User: The target is a DUF2513 domain-containing protein from Betaproteobacteria: MKRDFDLIRIILLEFESRPPSNIPLKFQHDDYDPAIINAHMTLLIEAGLLDGSTHEQINGPKFAFPIGLTWEGHDFLDSIKDPTLWEKAKKNVITPAGGVAFSVLKDWAVSEAKRHLGLP

The starting design is an 85-residue minibinder: SAEAARLEREAREALREMAAEIARLKKAKGKSKKEKKKLRLLKRLRRNLRFYMKLFNSDDPDFQSADFFQLIRNQIADGKQVLAM

A model of the two together, with the target as the first chain:
């Protein structure tokens, strides 16, 4: 499965809007298959962007129980939260590269935000 | 509902069987590689199914969905498969 960065951004935004909770979020979205959503939740927990647990199945994929954003998850979201920066990231970084490492996207977003604000 | 009640009964039964087999395997001396694997899988499955049943028995309607019930059914089936190892 290829990572869908639009879905990732949607998920992180949902968690940011949510009050603190120790109950896992059951996230649904009309445009995405529940299996794809669960796979992304699993990846986000394993990458340290979401707090929560993943549970192995013998005859199936891992199942995710995400609870909230980690500090690193907030940092990543902040770097792509602005819609203008996000569209630039997709057009100029993600799409041409056919995907991108998390650290590269974050570094680009920080540099782009500085340039947009007139900072060196 | 009748489906929810049946699922709870099946899950409680599976949990009881897994707990009994875990206790038996813990007492065994000189466990084979297969028995050590069975014990590890049963401990994980029991822990996970207990967690799901806590959510199932909560008042949160988000954990009364068909998808969540199917997850519980799958974990019960996995438990039965490992018990038969």
């Amino acid at each position: 499965m290829k990572r869908d960065f639009d879905l990732i951004r949607i998920i992180l935004l949902e968690f940011e809007s949510r009050p603190p909770s120790n109950i896992p979020l059951k996230f649904q979205h009309d445009d995405y298959d529940p299996a794809i959503i669960n796979a992304h939740m699993t990846l986000l927990i394993e990458a340290g962007l979401l707090d929560g647990s993943t549970h192995e199945q013998i005859n199936g994929p891992k199942f995710a129980f995400p609870i909230g954003l980690t500090w690193e998850g907030h940092d990543f979201l902040d770097s792509i939260k602005d819609p203008t920066l996000w569209e630039k990231a997709k057009k100029n970084v993600i799409t041409p590269a056919g995907g991108v490492a998390f650290s590269v996207l974050k570094d680009w977003a920080v540099s782009e935000a500085k340039r947009h604000l007139g900072l060196p | 509902s009748a489906e929810a009640a049946r699922l709870e009964r099946e899950a409680r039964e599976a949990l009881r069987e897994m707990a009994a087999e875990i206790a038996r395997l813990k007492k065994a001396k000189g466990k084979s590689k297969k028995e050590k694997k069975k014990l590890r899988l049963l401990k994980r499955l029991r822990r996970n199914l207990r967690f799901y049943m806590k959510l199932f028995n909560s008042d949160d309607p988000d954990f009364q969905s068909a998808d969540f019930f199917q997850l519980i059914r799958n974990q019960i089936a996995d438990g039965k498969q490992v018990l038969a190892m």

How does it sit on the target?

Advisor: The binder is helical, and it has no reliably predicted placement, so its starting contacts are uncertain. Every structure and outcome here is a computed view of the interface, with no laboratory measurement behind it.

User: Call the best design so far the template, with each step building on it. What does Asn48Gln/Gln75Trp do to the binder?

Advisor: It scores about level with the starting design, which stays the template. A longer amide in helix 2 and a large aromatic ring in helix 3 leave the placement as uncertain as before.

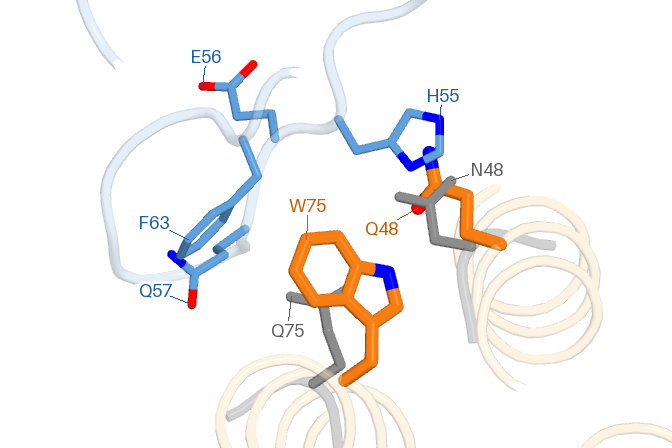
Asn48Gln/Gln75Trp near target His55, Glu56, Gln57 and Phe63, with old side chains in gray, new ones in orange and target residues in blue. Each close-up shows one of several predicted models, with close polar atoms joined by dashes; the text goes by what most predictions agree on, which may be fewer bonds.

User: What about Asp78Phe, in helix 3?

Advisor: That scores below the template. A small acid becomes a bulky hydrophobic ring, but neither version docks convincingly, so no contact explains the drop.

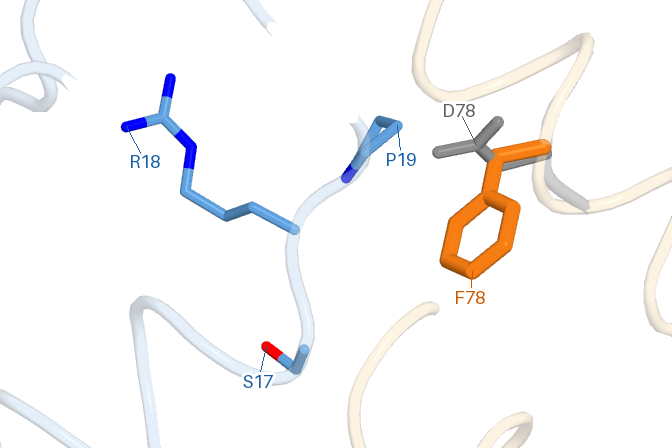
Asp78Phe near target Ser17, Arg18 and Pro19, with the old binder overlaid on the new pose.

User: And Arg44Lys, in helix 2?

Advisor: The two score about the same, so Arg44 stays. Lysine keeps the positive charge and is modelled in a salt bridge with target Glu56, a natural pairing that brings no clear gain.

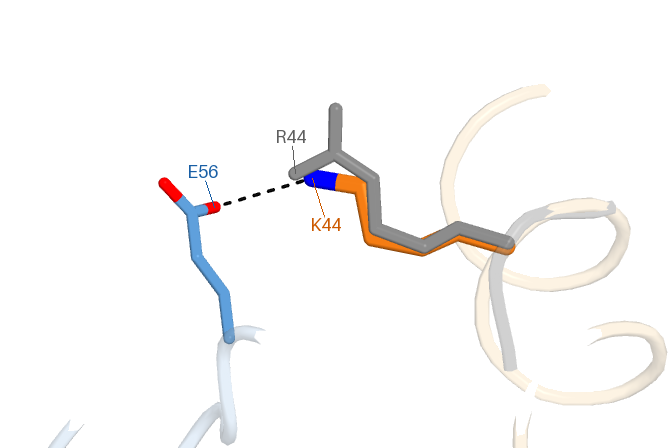
Arg44Lys beside target Glu56.

User: How does Phe51Tyr fare, in the same helix?

Advisor: It falls below the template. Tyrosine adds a hydroxyl, which can be costly to bury without a partner, though with both placements unsettled that is only a guess.

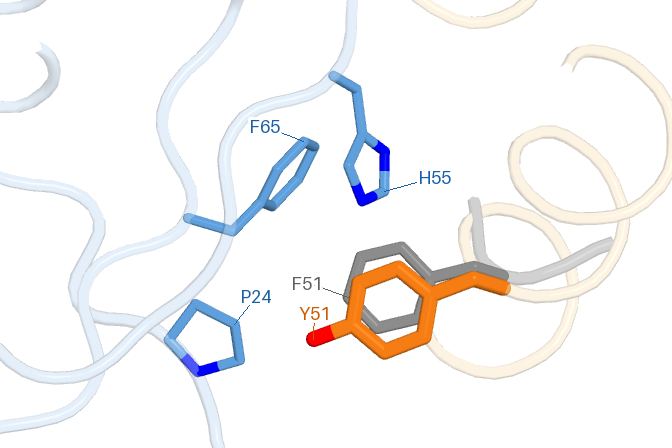
Phe51Tyr with target Pro24, His55 and Phe65.

User: What comes of Leu55Met/Phe63Asn?

Advisor: The pair scores below the template. Helix 2 gets a more flexible hydrophobic side chain, and the following loop trades a ring for a small polar group. The docking remains unclear, and neither change can be blamed alone.

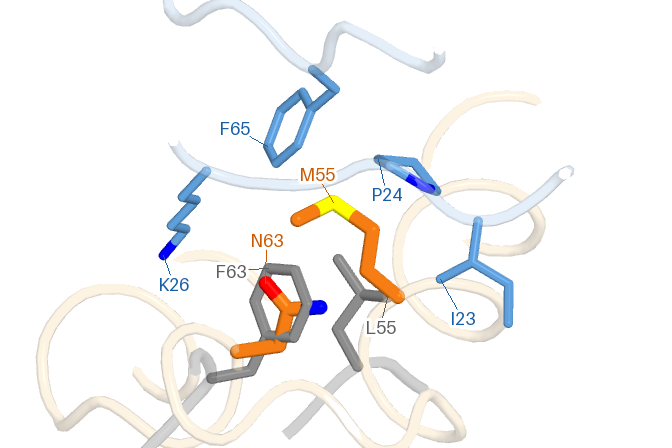
Leu55Met/Phe63Asn with target Ile23, Pro24, Lys26 and Phe65.

User: And Arg44Pro/Asn48Asp, both in helix 2?

Advisor: They come out roughly even with the template and are not kept. In this variant, Asp48 rests against target His55 and hydrogen-bonds to it, while Pro44 makes no lasting contact. Proline tends to disturb helices, so a gain and a loss may be cancelling.

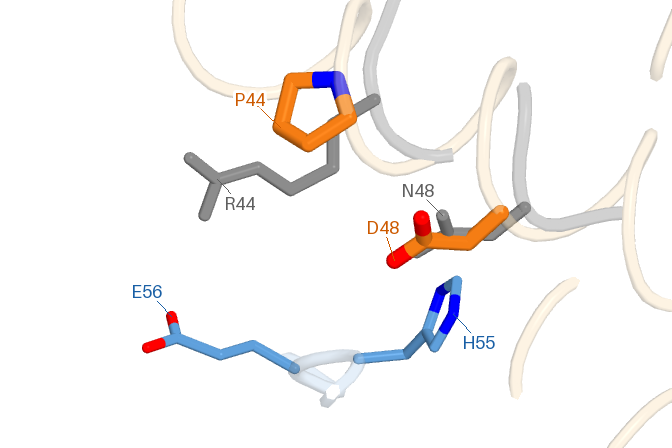
Arg44Pro/Asn48Asp near target His55 and Glu56.

User: What does Arg44Phe do?

Advisor: It scores below the template. A flexible, charged chain gives way to a rigid, neutral ring, and the binder still finds no dependable position.

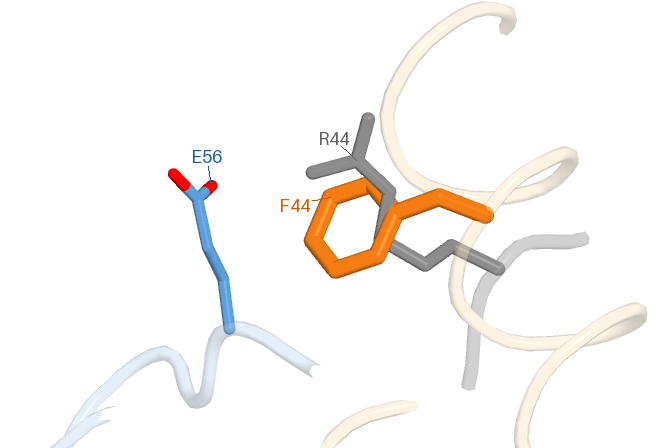
Arg44Phe beside target Glu56.

User: How about Val82Lys, near the end of helix 3?

Advisor: The score drops below the template's. Lysine puts a charge where a small hydrophobic group sits, but there are no trustworthy contacts to show why that matters.

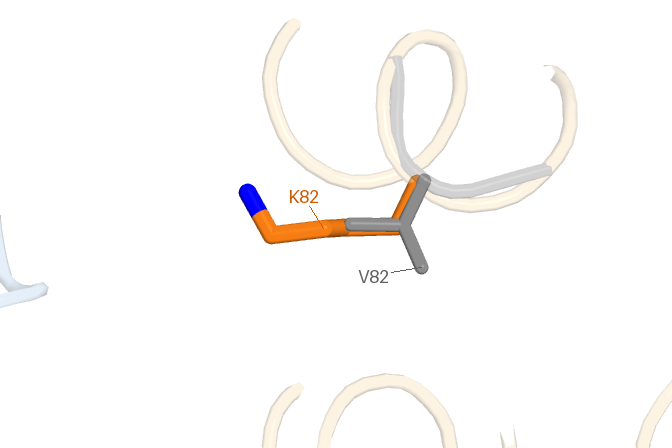
Val82Lys, with the old binder overlaid on the new pose and no target residue close enough to draw.

User: What about Phe63Leu, in the binder's loop?

Advisor: This lands below the template, with the placement still unresolved. Leucine is hydrophobic but lacks the broad, flat ring. Together with the earlier asparagine variant, it suggests that the ring is useful here.

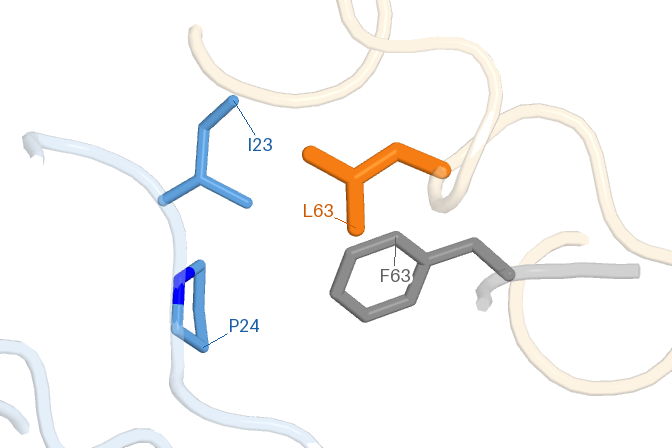
Phe63Leu near target Ile23 and Pro24.

User: And Arg44His?

Advisor: It scores below the template and gives no firm docking. Histidine is shorter than arginine and mostly uncharged. As with phenylalanine, an aromatic ring may fit this position poorly.

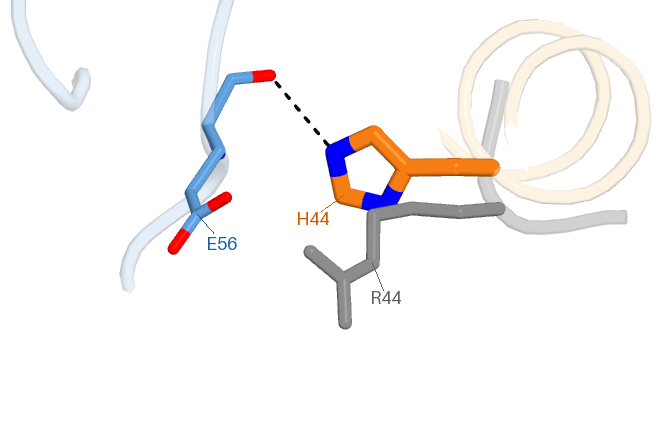
Arg44His beside target Glu56.

User: What happens with Phe68His, in helix 3?

Advisor: It scores above the template and takes its place. The binder now has a defined position, although His68 itself makes no consistent contact with the target. A smaller, more polar ring may suit a partly exposed site, but the contacts do not establish the cause.

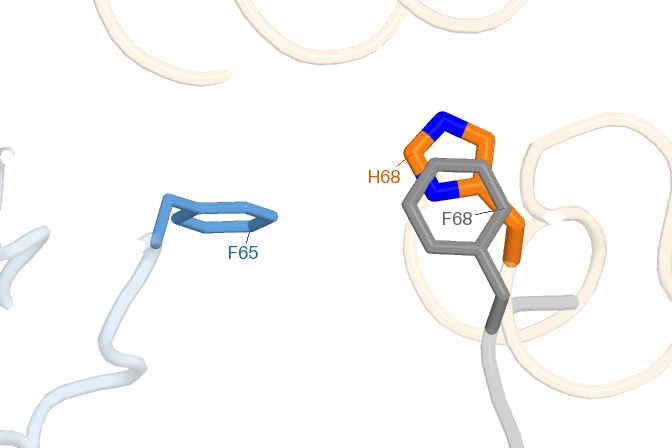
Phe68His near target Phe65.

User: On that template, what does Arg44Tyr/Phe63Leu do?

Advisor: It scores far below. In the template, Arg44 lies against target Glu56 and forms a salt bridge with it, while binder Phe63 covers target Ile23, Pro24 and Lys26. With both replaced, the defined placement disappears. The loss cannot be split between them, though it fits the earlier results for rings at 44 and leucine at 63.

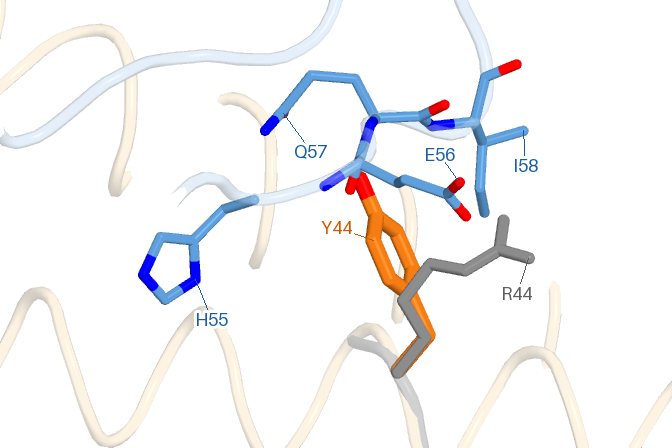
Arg44Tyr near target His55, Glu56, Gln57 and Ile58, with the variant overlaid on the earlier design's pose.

User: How does Asp67Glu fare, in helix 3?

Advisor: This one scores above the template and is carried forward alongside His68. Neither acid holds a steady contact with the target, so no new interaction accounts for it. Glutamate generally favors helices more than aspartate does, which may help.

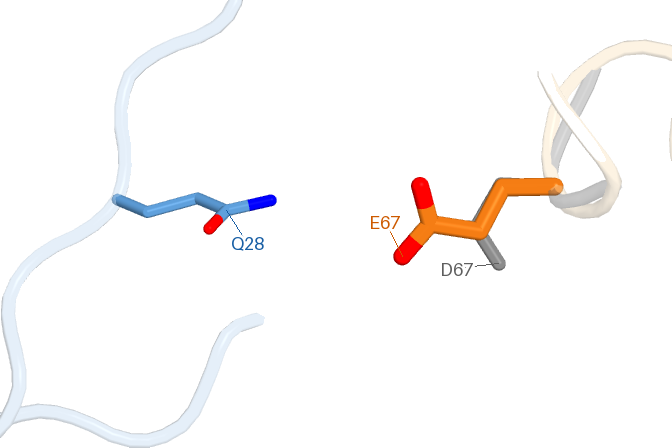
Asp67Glu near target Gln28.

User: What about Tyr52Gln/Asp59Gly?

Advisor: The pair comes in above the template and becomes the new one. In helix 2, Tyr52 lies against target His55 and Phe65 and hydrogen-bonds to Gln57. Gln52 keeps that packing but bonds to His55 instead. Binder position 59, in the loop, has no regular target contact either way.

Elsewhere, binder Glu67 gains a salt bridge to target Lys26 and leans on target Phe63, and binder His68 meets target Phe65. Binder Leu45 leaves target Ile58, and binder Asn48 loses its hydrogen bonds to target His55 and the Glu56 backbone. A slimmer side chain or a more flexible loop may let the helices resettle, but neither change is tested alone.

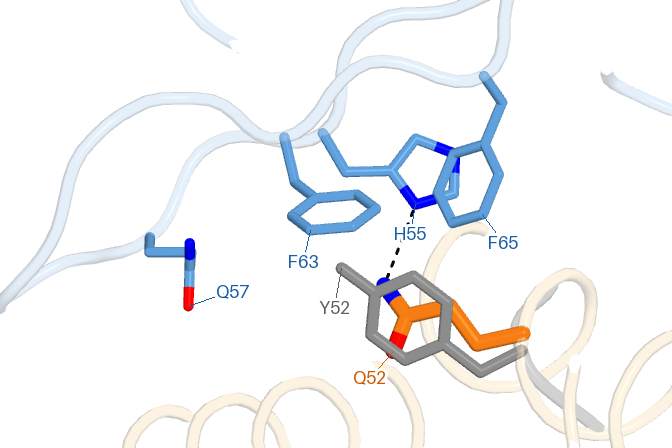
Tyr52Gln with target His55, Gln57, Phe63 and Phe65.

User: And Arg44Met?

Advisor: It scores on a par with the template, so arginine remains. Methionine gives up the salt bridge but still rests on target Glu56. Binder Asp78 gains a hydrogen bond to target Asn59, while binder Leu71 and Gln81 lose touch with target Gln57 and Ile58, respectively. The charge at 44 appears dispensable when a flexible chain takes its place.

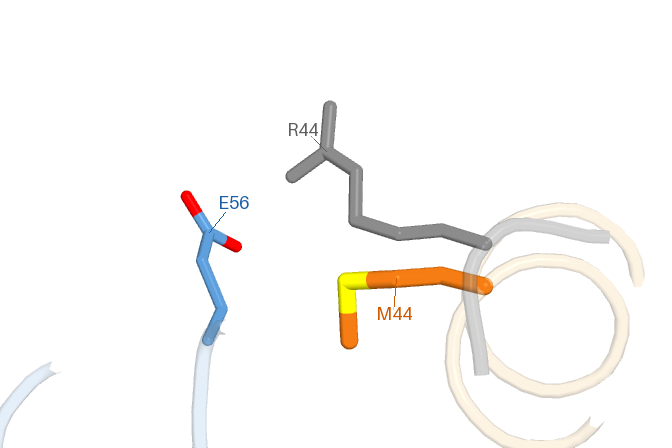
Arg44Met beside target Glu56.

User: What does Gln64Arg do, in the binder's loop?

Advisor: The score is essentially unchanged, and the template stands. Neither side chain engages the target consistently, so the added charge has no evident partner. A hydrogen bond from binder Gln81 to target Asn59 disappears at little apparent cost.

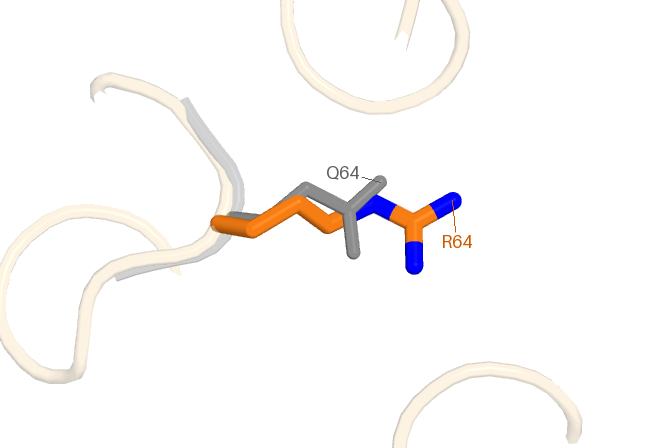
Gln64Arg, with no target residue close enough to draw.

User: How about Leu71Ile, in helix 3?

Advisor: That falls far below the template. Leu71 nestles against target Gln57, Phe63 and Phe65, whereas isoleucine reaches only Phe63. Binder Glu67 also comes away from target Phe63, and binder His68 from target Phe65. Isoleucine has the same atoms but branches closer to the backbone, and that shape probably keeps the helix from seating on the aromatic patch.

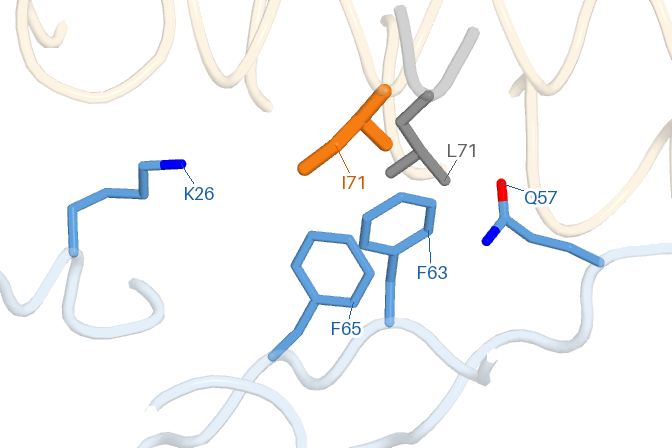
Leu71Ile with target Lys26, Gln57, Phe63 and Phe65.

User: And Asn48Gln by itself?

Advisor: It scores about level, and the template keeps Asn48. Both amides lie against target His55, and the longer one adds a hydrogen bond to the backbone of target Glu56. Binder Leu71 loses contact with target Gln57, and binder Gln81 with target Ile58, which may offset that bond.

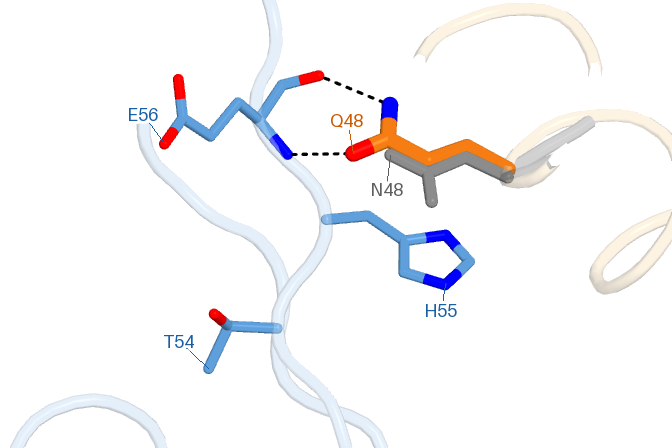
Asn48Gln with target Thr54, His55 and Glu56.

User: Which design is best overall?

Advisor: The one carrying Tyr52Gln/Asp59Gly/Asp67Glu/Phe68His, which scores far above the start and has a confidently predicted interface. Its sequence is: SAEAARLEREAREALREMAAEIARLKKAKGKSKKEKKKLRLLKRLRRNLRFQMKLFNSGDPDFQSAEHFQLIRNQIADGKQVLAM

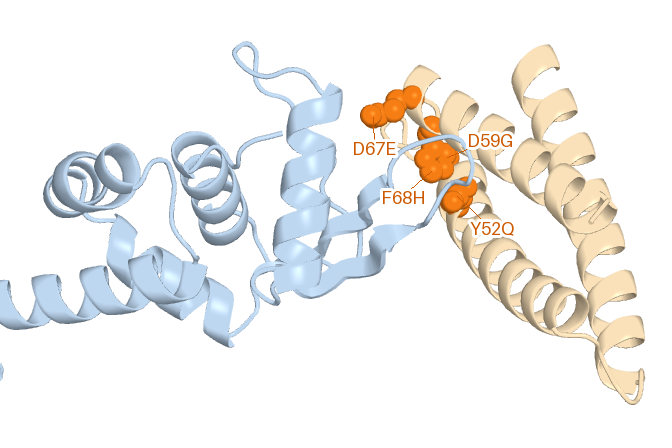
The whole final complex, with the target in pale blue, the binder in pale orange and the side chains that differ from the start as orange spheres.

User: What does this target want from a binder?

Advisor: The predictions favor close packing on the target's strand residues His55, Phe63 and Phe65. From binder helix 2, aromatic Phe51 and polar Gln52 cover His55 and Phe65, with Gln52 also hydrogen-bonding to His55. Asn48 adds packing on His55, and hydrophobic Leu55 spans target Pro24 and Phe65. From helix 3, Leu71 fits against both target phenylalanines, and His68 touches Phe65. In the binder's loop, the ring of Phe63 lies on target Ile23 and Pro24.

Around that core, the modelled interface uses charged and polar side chains. Binder Glu67 pairs with target Lys26, which binder Asp62 also touches. Binder Arg44 pairs with target Glu56, though lysine or methionine does about as well in the designs tried. Binder Asn74, Asp78 and Gln81 hydrogen-bond to target Gln57, the Ile58 backbone and Asn59, respectively.

On the binder, the predictions argue most sharply against isoleucine at 71. They also disfavor aromatic rings at 44 and giving up the ring at 63. Tyrosine at 51, phenylalanine at 78 and lysine at 82 look unfavorable too, although that evidence comes from designs with uncertain placements.